# An antibody Fv against an ACT domain-containing protein

The surface covered by this Fv was a stretch of helices, with neighbouring loops and a little strand, on an ACT domain-containing protein from Virgisporangium aliadipatigenens. All structures and binding outcomes here came from computation, and none was measured.

Target sequence: MFGMLLQRVLLRLPDRPGSLGRVTMLMGRLGVDIHQVRVLARDGAHATDEFVVAVPGPVVGGCLVELLEEVEDVRVLGTWPVEESDDEWWPTPEKKAAPA

Starting Fv: VH: DVQLQESGPSLVKPSQTLSLTCSVTGDSISLGIWSWIRKFPGNRLEYMGYVLLKGKTHYNPSLKSRISITRDTSKNQYYLDLNSVTTEDTATYYCANLVTGYWGQGTLVTVSA VL: DIVLTQSPATLSVTPGNSVSLSCRASQSVNRNLHWYQQKSHESPRLLIKAASEPDSGIPSRFSGSGSGTDFTLSINSVETEDFGMYFCQQIDEPPLTFGGGTKLEIK

Predicted structure:
């Protein structure tokens, strides 16, 4: 049904109201379709969130990373593709964020 | 509704700088990927370049020494400057949003003495 | 630069028949290929994005398929308003490039 490549994006962002909204608005403006958002960690000042998104190609993907890095106190910790082998009803939990 | 509209001179003399403006209404240019494309006589399309947040640009290498794309977010406009034009630069110039695929109506620029 | 070769250059069709337009890339562009329609004296219109996803408001008779290097735009039951130029564009890597176009004309 969907023709776009799925990506995982790991972000560190301020843990305060509005932070997620700024990130997701940027994604929407670039045609990025958000499939999942998970909060992986919080430390009182920042949250580490994982996004599963459909990205309309590598040019747009590169622009997304550039734009996210320009948002105050937001950092892209990693991106990597979602495996096509999702014949399993869920990927195993041991998958980790790609090294920086 | 988002609209893009090109404006500028329709006639430019050789060796001069071709300068065009894209005015955007219904959307903010502060986000997104904003491009210039031209169509030569004979229907050949050439992607010229794009600009994004904070003015970072990507240009077609064939134009790299002659092209500049800039923007003014307070006017919601972005610009094309093409230096040292020749008659081979005669084309219809379009501004376009790379992601949405919305194009302006195009403006014909003729380069002749 | 990634070269996109469109064929045929011109395609004559009787309304009601179906056609397929080809775009071949000089290297894989995965699914990062768009199809545009441009009618006389109009700006290009995005038809199909990401090889196979119709843009909003595009009639269902238009469809796209393919990945890698070989792509097809199909038009089922061509209507008289469909004639004009069709271009493919790759968005896989800069510089972004277009095919030379296929002119669809009514037989």
């Amino acid at each position: 049904m969907f023709g776009m490549l799925l990506q995982r994006v790991l972000l560190r962002l301020p843990d305060r109201p509005g932070s997620l909204g700024r990130v997701t608005m940027l994604m929407g403006r670039l045609g990025v379709d958000i499939h999942q958002v998970r909060v992986l960690a919080r430390d009182g000042a920042h949250a580490t969130d994982e996004f599963v998104v459909a990205v309309p190609g590598p040019v747009v993907g590169g622009c997304l990373v550039e734009l996210l890095e320009e948002v105050e106190d937001v950092r892209v910790l990693g991106t990597w593709p979602v495996e096509e082998s999702d014949d399993e009803w869920w990927p195993t939990p041991e998958k980790k964020a790609a090294p920086a | 509704d988002v609209q893009l509209q090109e404006s500028g001179p329709s006639l430019v003399k050789p060796s001069q700088t071709l300068s065009l403006t894209c005015s955007v209404t219904g959307d903010s240019i502060s986000l997104g990927i904003w491009s210039w494309i031209r169509k030569f006589p004979g229907n050949r399309l050439e992607y010229m370049g794009y600009v994004l947040l904070k003015g970072k640009t990507h240009y077609n290498p064939s134009l790299k020494s002659r092209i500049s794309i800039t923007r003014d977010t307070s006017k919601n406009q972005y610009y094309l400057d093409l230096n040292s034009v020749t008659t081979e630069d005669t084309a219809t110039y379009y501004c376009a949003n790379l992601v949405t695929g919305y194009w302006g109506q195009g403006t014909l620029v003729t380069v002749s003495a | 630069d990634i070269v996109l070769t469109q064929s045929p250059a011109t395609l004559s069709v009787t309304p009601g028949n179906s056609v397929s337009l080809s775009c071949r890339a000089s290297q894989s562009v995965n699914r990062n290929l768009h199809w545009y329609q441009q009618k006389s004296h109009e700006s290009p219109r995005l038809l199909i994005k990401a090889a196979s996803e119709p843009d909003s408001g595009i009639p269902s008779r238009f469809s796209g398929s393919g990945s890698g290097t070989d792509f097809t735009l199909s038009i089922n039951s061509v209507e008289t308003e469909d004639f004009g130029m069709y271009f493919c564009q790759q968005i896989d890597e800069p510089p972004l490039t277009f095919g030379g176009g296929t002119k669809l004309e009514i037989k």

Numbering runs sequentially along each chain shown, without an antibody numbering scheme. Each mutant was built on the baseline, meaning the best design up to that point, and compared with it.

## The light-chain loops and CDR-H2

Versus the starting baseline, the light-chain Arg31Ala mutant was probably the weaker binder. The replacement removed a long, positive side chain from CDR-L1. Neither design settled into a reliable pose, so no contact could explain the difference, and arginine stayed.

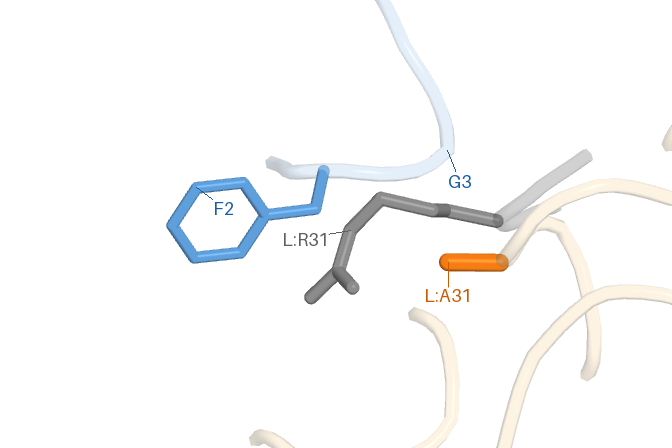
Light-chain Arg31Ala near target Phe2 and Gly3, with the old side chain gray, the new one orange and target residues blue. These views use one predicted model apiece and draw its polar contacts as dashes; the text counts only contacts that most of the models share.

The thing to know about heavy-chain Tyr50Phe is that it was predicted to weaken the interaction. This CDR-H2 replacement kept the ring and removed its hydroxyl. With both poses again uncertain, I couldn't say what the hydroxyl contributed. Tyrosine was retained.

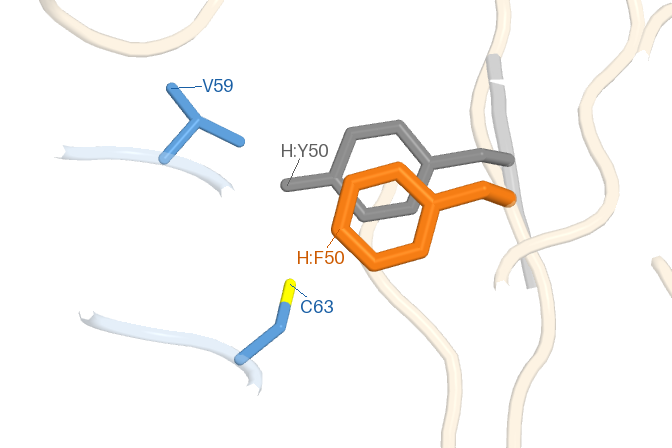
Heavy-chain Tyr50Phe with target Val59 and Cys63.

The complex bearing light-chain Pro94Leu was likely tighter than the baseline's. Where the proline design had no dependable pose, this one had, with Leu94 in CDR-L3 packed against target Val59. Leucine offers greater nonpolar reach and frees the backbone from proline's ring, either of which may have helped seat the loop. This became the baseline.

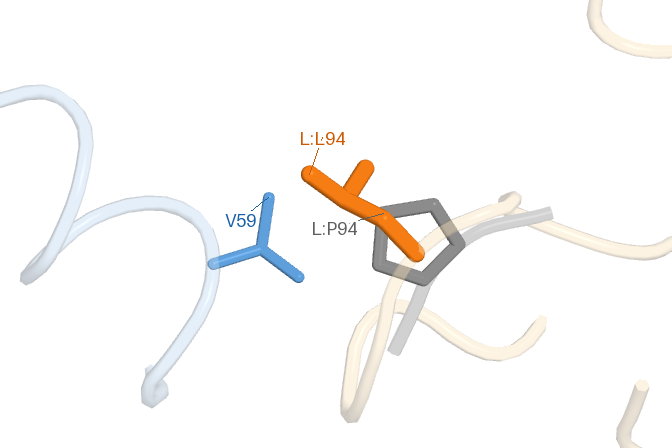
Light-chain Pro94Leu beside target Val59.

For predicted binding, heavy-chain Leu52Ser + light-chain Leu96Ile was very harmful, and the mutant was dropped. Heavy-chain Leu52 in CDR-H2 had rested on target Cys63, Glu66 and Leu67, while light-chain Leu96 in CDR-L3 only grazed Val59. Afterwards no reliable pose remained. I would suspect the small, polar serine of leaving that helix face uncovered, but the replacements were never separated.

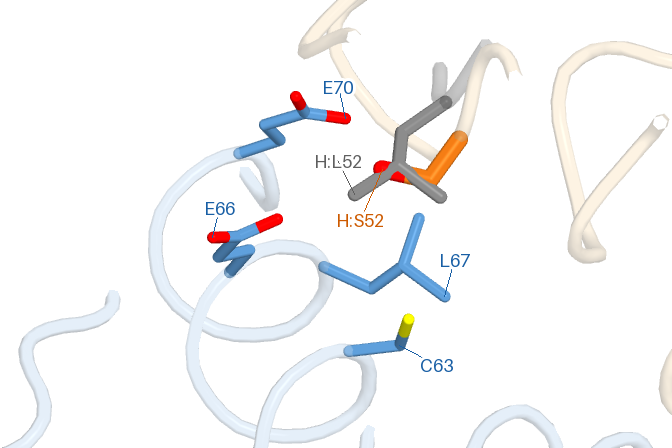
Heavy-chain Leu52Ser, laid onto the earlier design's pose, with target Cys63, Glu66, Leu67 and Glu70.

## CDR-H1, CDR-L1 and their neighbours

With heavy-chain Gly32Phe + light-chain Arg31Lys, the modelled association seemed to deteriorate. In CDR-H1, glycine had brushed target Leu30 and Leu67, whereas phenylalanine lay against Arg29. Light-chain Arg31 had packed on target Phe2 and Gly3, and lysine kept only Phe2. Either a poorly suited ring or the reduced light-chain packing could have been responsible. Neither replacement was kept.

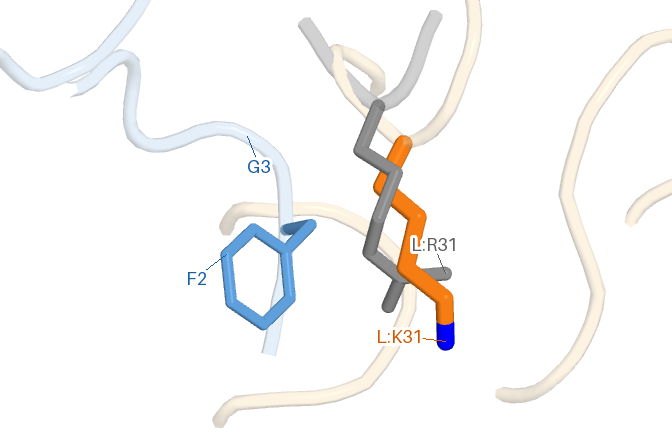
Light-chain Arg31Lys with target Phe2 and Gly3.

Versus the baseline, the heavy-chain Ile33Leu + light-chain Ile91Leu mutant was probably a far weaker binder. Heavy-chain Ile33 had packed against target Leu30 and Cys63, and light-chain Ile91 in CDR-L3 had lightly touched Pro56, Pro58 and Val59. The mutant had no trustworthy pose. Leucine is about as greasy as isoleucine but branches farther from the backbone, so shape probably mattered at one or both sites. Both isoleucines stayed.

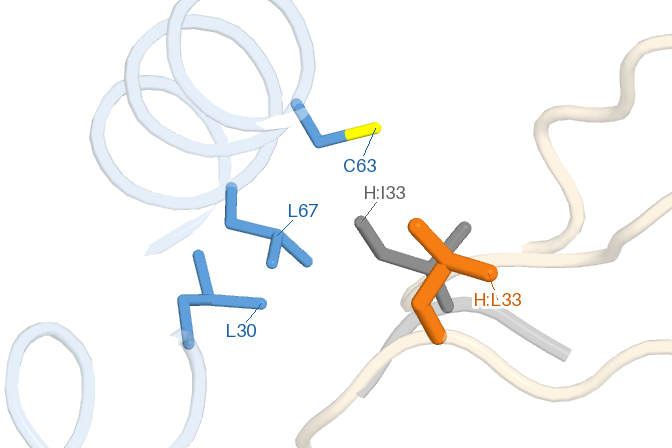
Heavy-chain Ile33Leu with target Leu30, Cys63 and Leu67.

Light-chain Asn32Phe + Asp92Asn was predicted to strengthen the interaction, and both were carried forward. Asn32 in CDR-L1 had only skimmed target Gly3, Gly57 and Pro58. Phenylalanine packed against all of those and reached Leu5 and Pro56 too. Glycines and prolines offer good surfaces for a flat ring, which makes this the likelier source of the gain. Position 92 in CDR-L3 kept its faint contact with target Pro58 and Val59, though losing its charge may also have counted.

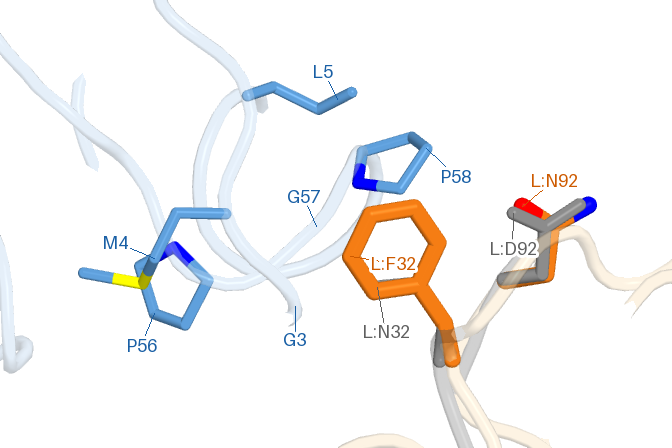
Light-chain Asn32Phe + Asp92Asn with target Gly3, Met4, Leu5, Pro56, Gly57 and Pro58.

The complex bearing heavy-chain Leu31Ile + Leu53Ser was likely tighter, and it became the next baseline. Position 31 in CDR-H1 packed on target Arg29 before and after. In CDR-H2, Leu53 had grazed target Leu67 and Glu70, and serine grazed only Leu67. These contacts don't explain the gain, although shedding an underused hydrophobic side chain is one possibility.

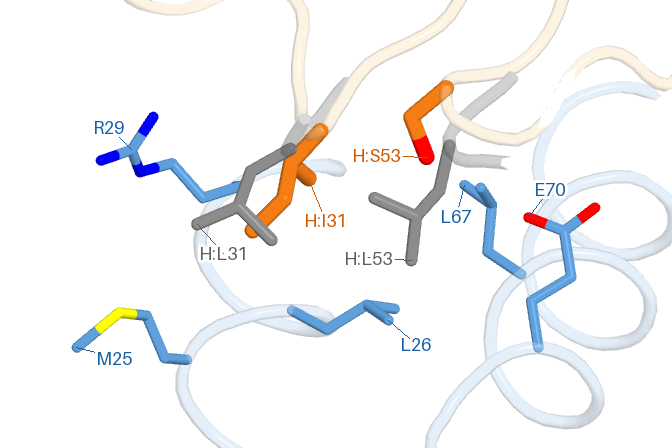
Heavy-chain Leu31Ile + Leu53Ser with target Leu26, Arg29, Leu67 and Glu70.

For predicted binding, heavy-chain Ile31Asp + Gly32Asp + light-chain Arg31Ala + Pro54Arg was beneficial, and the whole set was adopted. Heavy-chain Ile31 had simply leaned on target Arg29. Asp31 formed a salt bridge with Arg22, packed on Leu26 and made a backbone hydrogen bond to Arg29. Heavy-chain Asp32 traded glycine's light touch on target Leu30 and Leu67 for a salt bridge with Arg29. Elsewhere, heavy-chain Ser30 and Lys54 gained hydrogen bonds involving backbone, to target Arg29 and Glu70 respectively. Light-chain Phe32 reached target Met4, while heavy-chain Ile33 lost Val60.

Light-chain position 31 barely met target Gly3 as either residue, and light-chain position 54 in CDR-L2 had no steady contact. Pairing acids with the target's arginines is the most plausible explanation, especially as Arg31Ala alone had fared worse in the starting design, but no mutant isolated it.

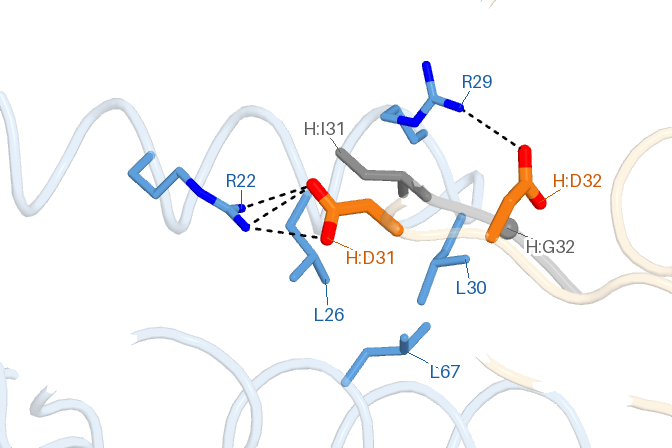
Heavy-chain Ile31Asp + Gly32Asp with target Arg22, Leu26, Arg29 and Leu30.

With heavy-chain Ser28Gly + Asp31Glu + Ile33Arg + light-chain Phe32Tyr, the modelled association seemed to deteriorate sharply. No reliable pose survived, and the mutant was discarded. Heavy-chain Ser28 had made a backbone hydrogen bond to target Arg29, Asp31 had bridged to Arg22, and Ile33 had covered Leu30 and Cys63. Light-chain Phe32 had lain across target Gly3 to Leu5 and Pro56 to Pro58. Putting arginine on a nonpolar patch near the target's own arginines looks the most disruptive, but a looser backbone, longer acid or added hydroxyl could have contributed.

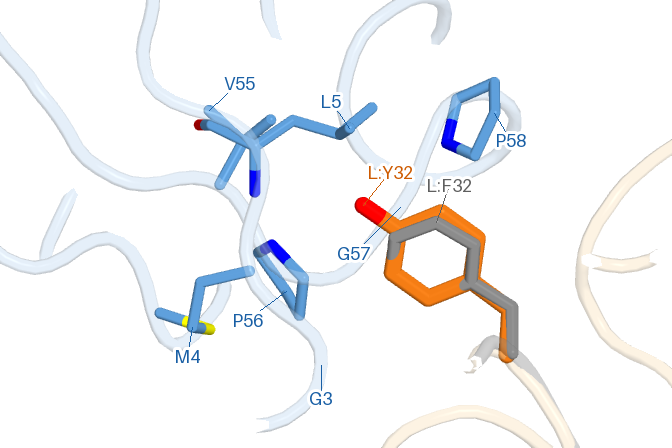
Light-chain Phe32Tyr, laid onto the earlier design's pose, with target Gly3 to Leu5 and Val55 to Pro58.

## CDR-H3 and the surrounding heavy-chain loops

Versus the baseline, the heavy-chain His58Tyr + Val99Leu mutant was probably the weaker binder. Position 58 in CDR-H2 made no lasting contact either way. In CDR-H3, Val99 had packed on target Leu30, and leucine added Pro56, while light-chain Ala31 picked up target Phe2. The extra contacts don't account for the decline, and the baseline stood.

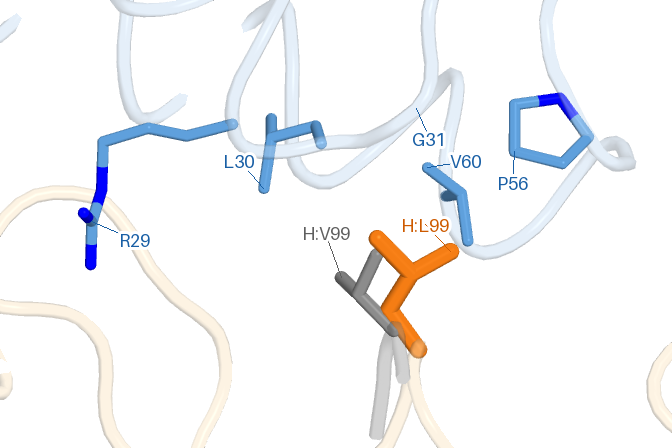
Heavy-chain Val99Leu with target Leu30, Gly31, Pro56 and Val60.

Heavy-chain Val99Leu + Thr100Leu was predicted to weaken the interaction and was set aside. Position 99 stayed on target Leu30, and neither residue at 100 held a contact. The changes appeared in CDR-H1, where Ser28 and Ser30 lost their backbone hydrogen bonds to target Arg29, and Ser30 bonded to Arg22 instead. Heavy-chain Asp31 moved its packing from target Leu26 to Met25, and Ile33 gained Leu67. A bulkier CDR-H3 may have nudged the neighbouring loop out of register.

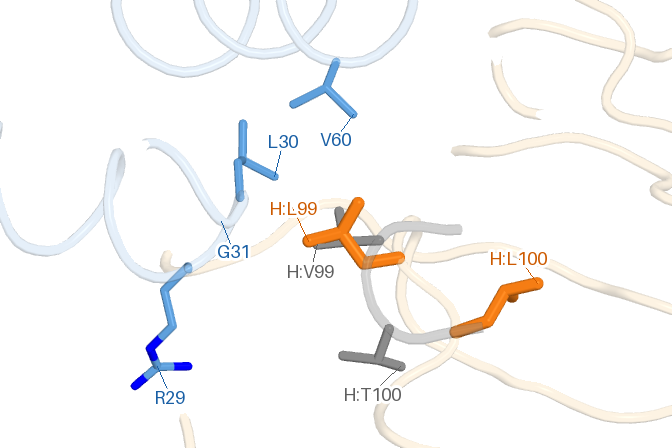
Heavy-chain Val99Leu + Thr100Leu with target Arg29, Leu30, Gly31 and Val60.

The complex bearing heavy-chain Ser30Arg + Leu98Asp was likely looser, so neither replacement was kept. Arg30 preserved serine's backbone hydrogen bond to target Arg29 but brought positive charge toward a basic helix. Leu98 in CDR-H3 had brushed target Val59 and Val60, and aspartate lost that touch. Charge repulsion or an acid near a nonpolar patch could explain the result.

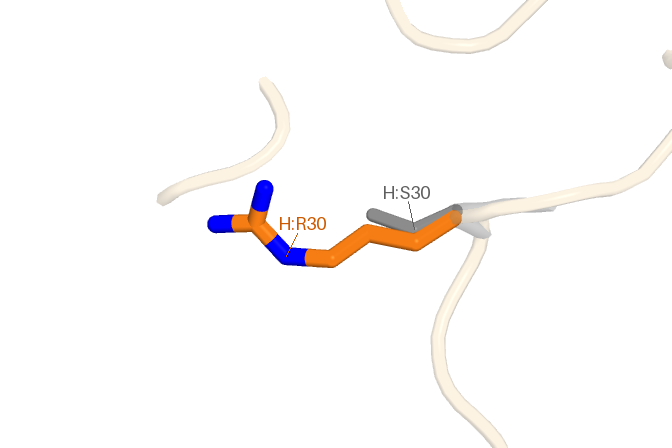
Heavy-chain Ser30Arg, with no target residue close enough to be drawn.

For predicted binding, heavy-chain Lys54Pro + Val99Leu was roughly inconsequential, and the baseline remained. Lys54 in CDR-H2 had packed on and hydrogen bonded to target Glu70. Proline gave that up, but heavy-chain Lys56 then packed against Glu70, perhaps compensating. Leu99 touched target Leu30 and Pro56, and heavy-chain Asp31 lost its backbone bond to Arg29.

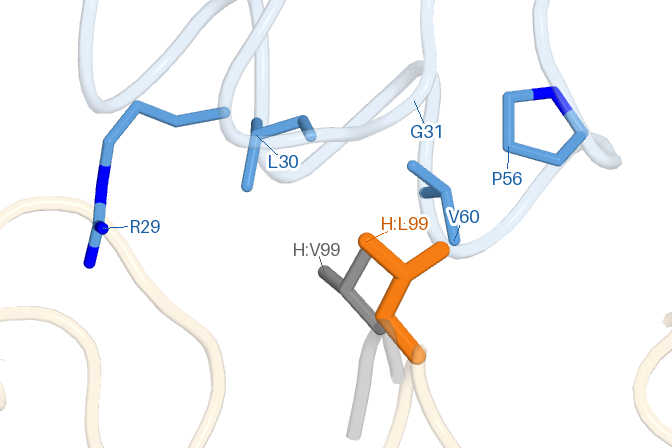
Heavy-chain Val99Leu with target Arg29, Leu30, Pro56 and Val60.

With heavy-chain Val99Leu alone, the modelled association seemed to deteriorate, so valine stayed. Leucine again kept target Leu30 and added Pro56, so the contacts give no clear reason. Valine's compact shape may simply have suited the loop better. This result also suggests that Lys54Pro had offset a cost of leucine in the previous mutant.

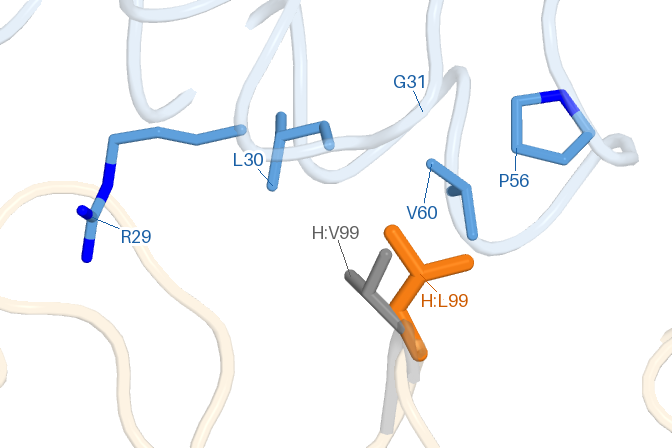
Heavy-chain Val99Leu beside target Leu30, Gly31 and Pro56.

## The whole interface

The best design came from the mutant that introduced the CDR-H1 aspartates. Relative to the start, it carried heavy-chain Leu31Asp + Gly32Asp + Leu53Ser and light-chain Arg31Ala + Asn32Phe + Pro54Arg + Asp92Asn + Pro94Leu. It was predicted to bind far better than the start, with a confidently modelled interface.

Final Fv: VH: DVQLQESGPSLVKPSQTLSLTCSVTGDSISDDIWSWIRKFPGNRLEYMGYVLSKGKTHYNPSLKSRISITRDTSKNQYYLDLNSVTTEDTATYYCANLVTGYWGQGTLVTVSA VL: DIVLTQSPATLSVTPGNSVSLSCRASQSVNAFLHWYQQKSHESPRLLIKAASERDSGIPSRFSGSGSGTDFTLSINSVETEDFGMYFCQQINELPLTFGGGTKLEIK

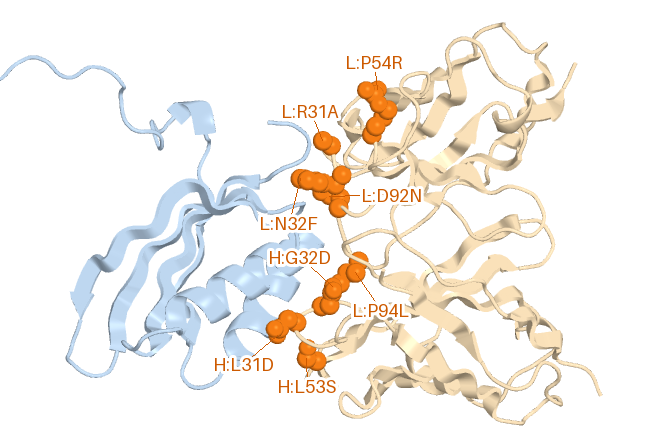
The final complex, with the target pale blue, the binder pale orange and side chains that differ from the start as orange spheres.

The predictions favored acids facing the target's basic helix, with heavy-chain Asp31 on Arg22 and heavy-chain Asp27 and Asp32 on Arg29, supported by backbone hydrogen bonds from CDR-H1. Beside them, they favored well-fitted hydrophobic side chains: heavy-chain Ile33 and Val99 on target Leu30, and Ile33, Tyr50 and Leu52 around Cys63. Heavy-chain Lys54 and Lys56 met target Glu70 and Glu66, though Lys54 looked replaceable. On the light chain, the preference was for Phe32 across the target's glycine and proline surface and Leu94 on Val59.

The clearest single replacements to avoid were heavy-chain Val99Leu and, in the starting background, Tyr50Phe. On evidence from combined replacements only, the predictions also disfavored positive charge in CDR-H1, polar residues at heavy-chain 52 or 98, and exchanging heavy-chain Ile33 or light-chain Ile91 for leucine.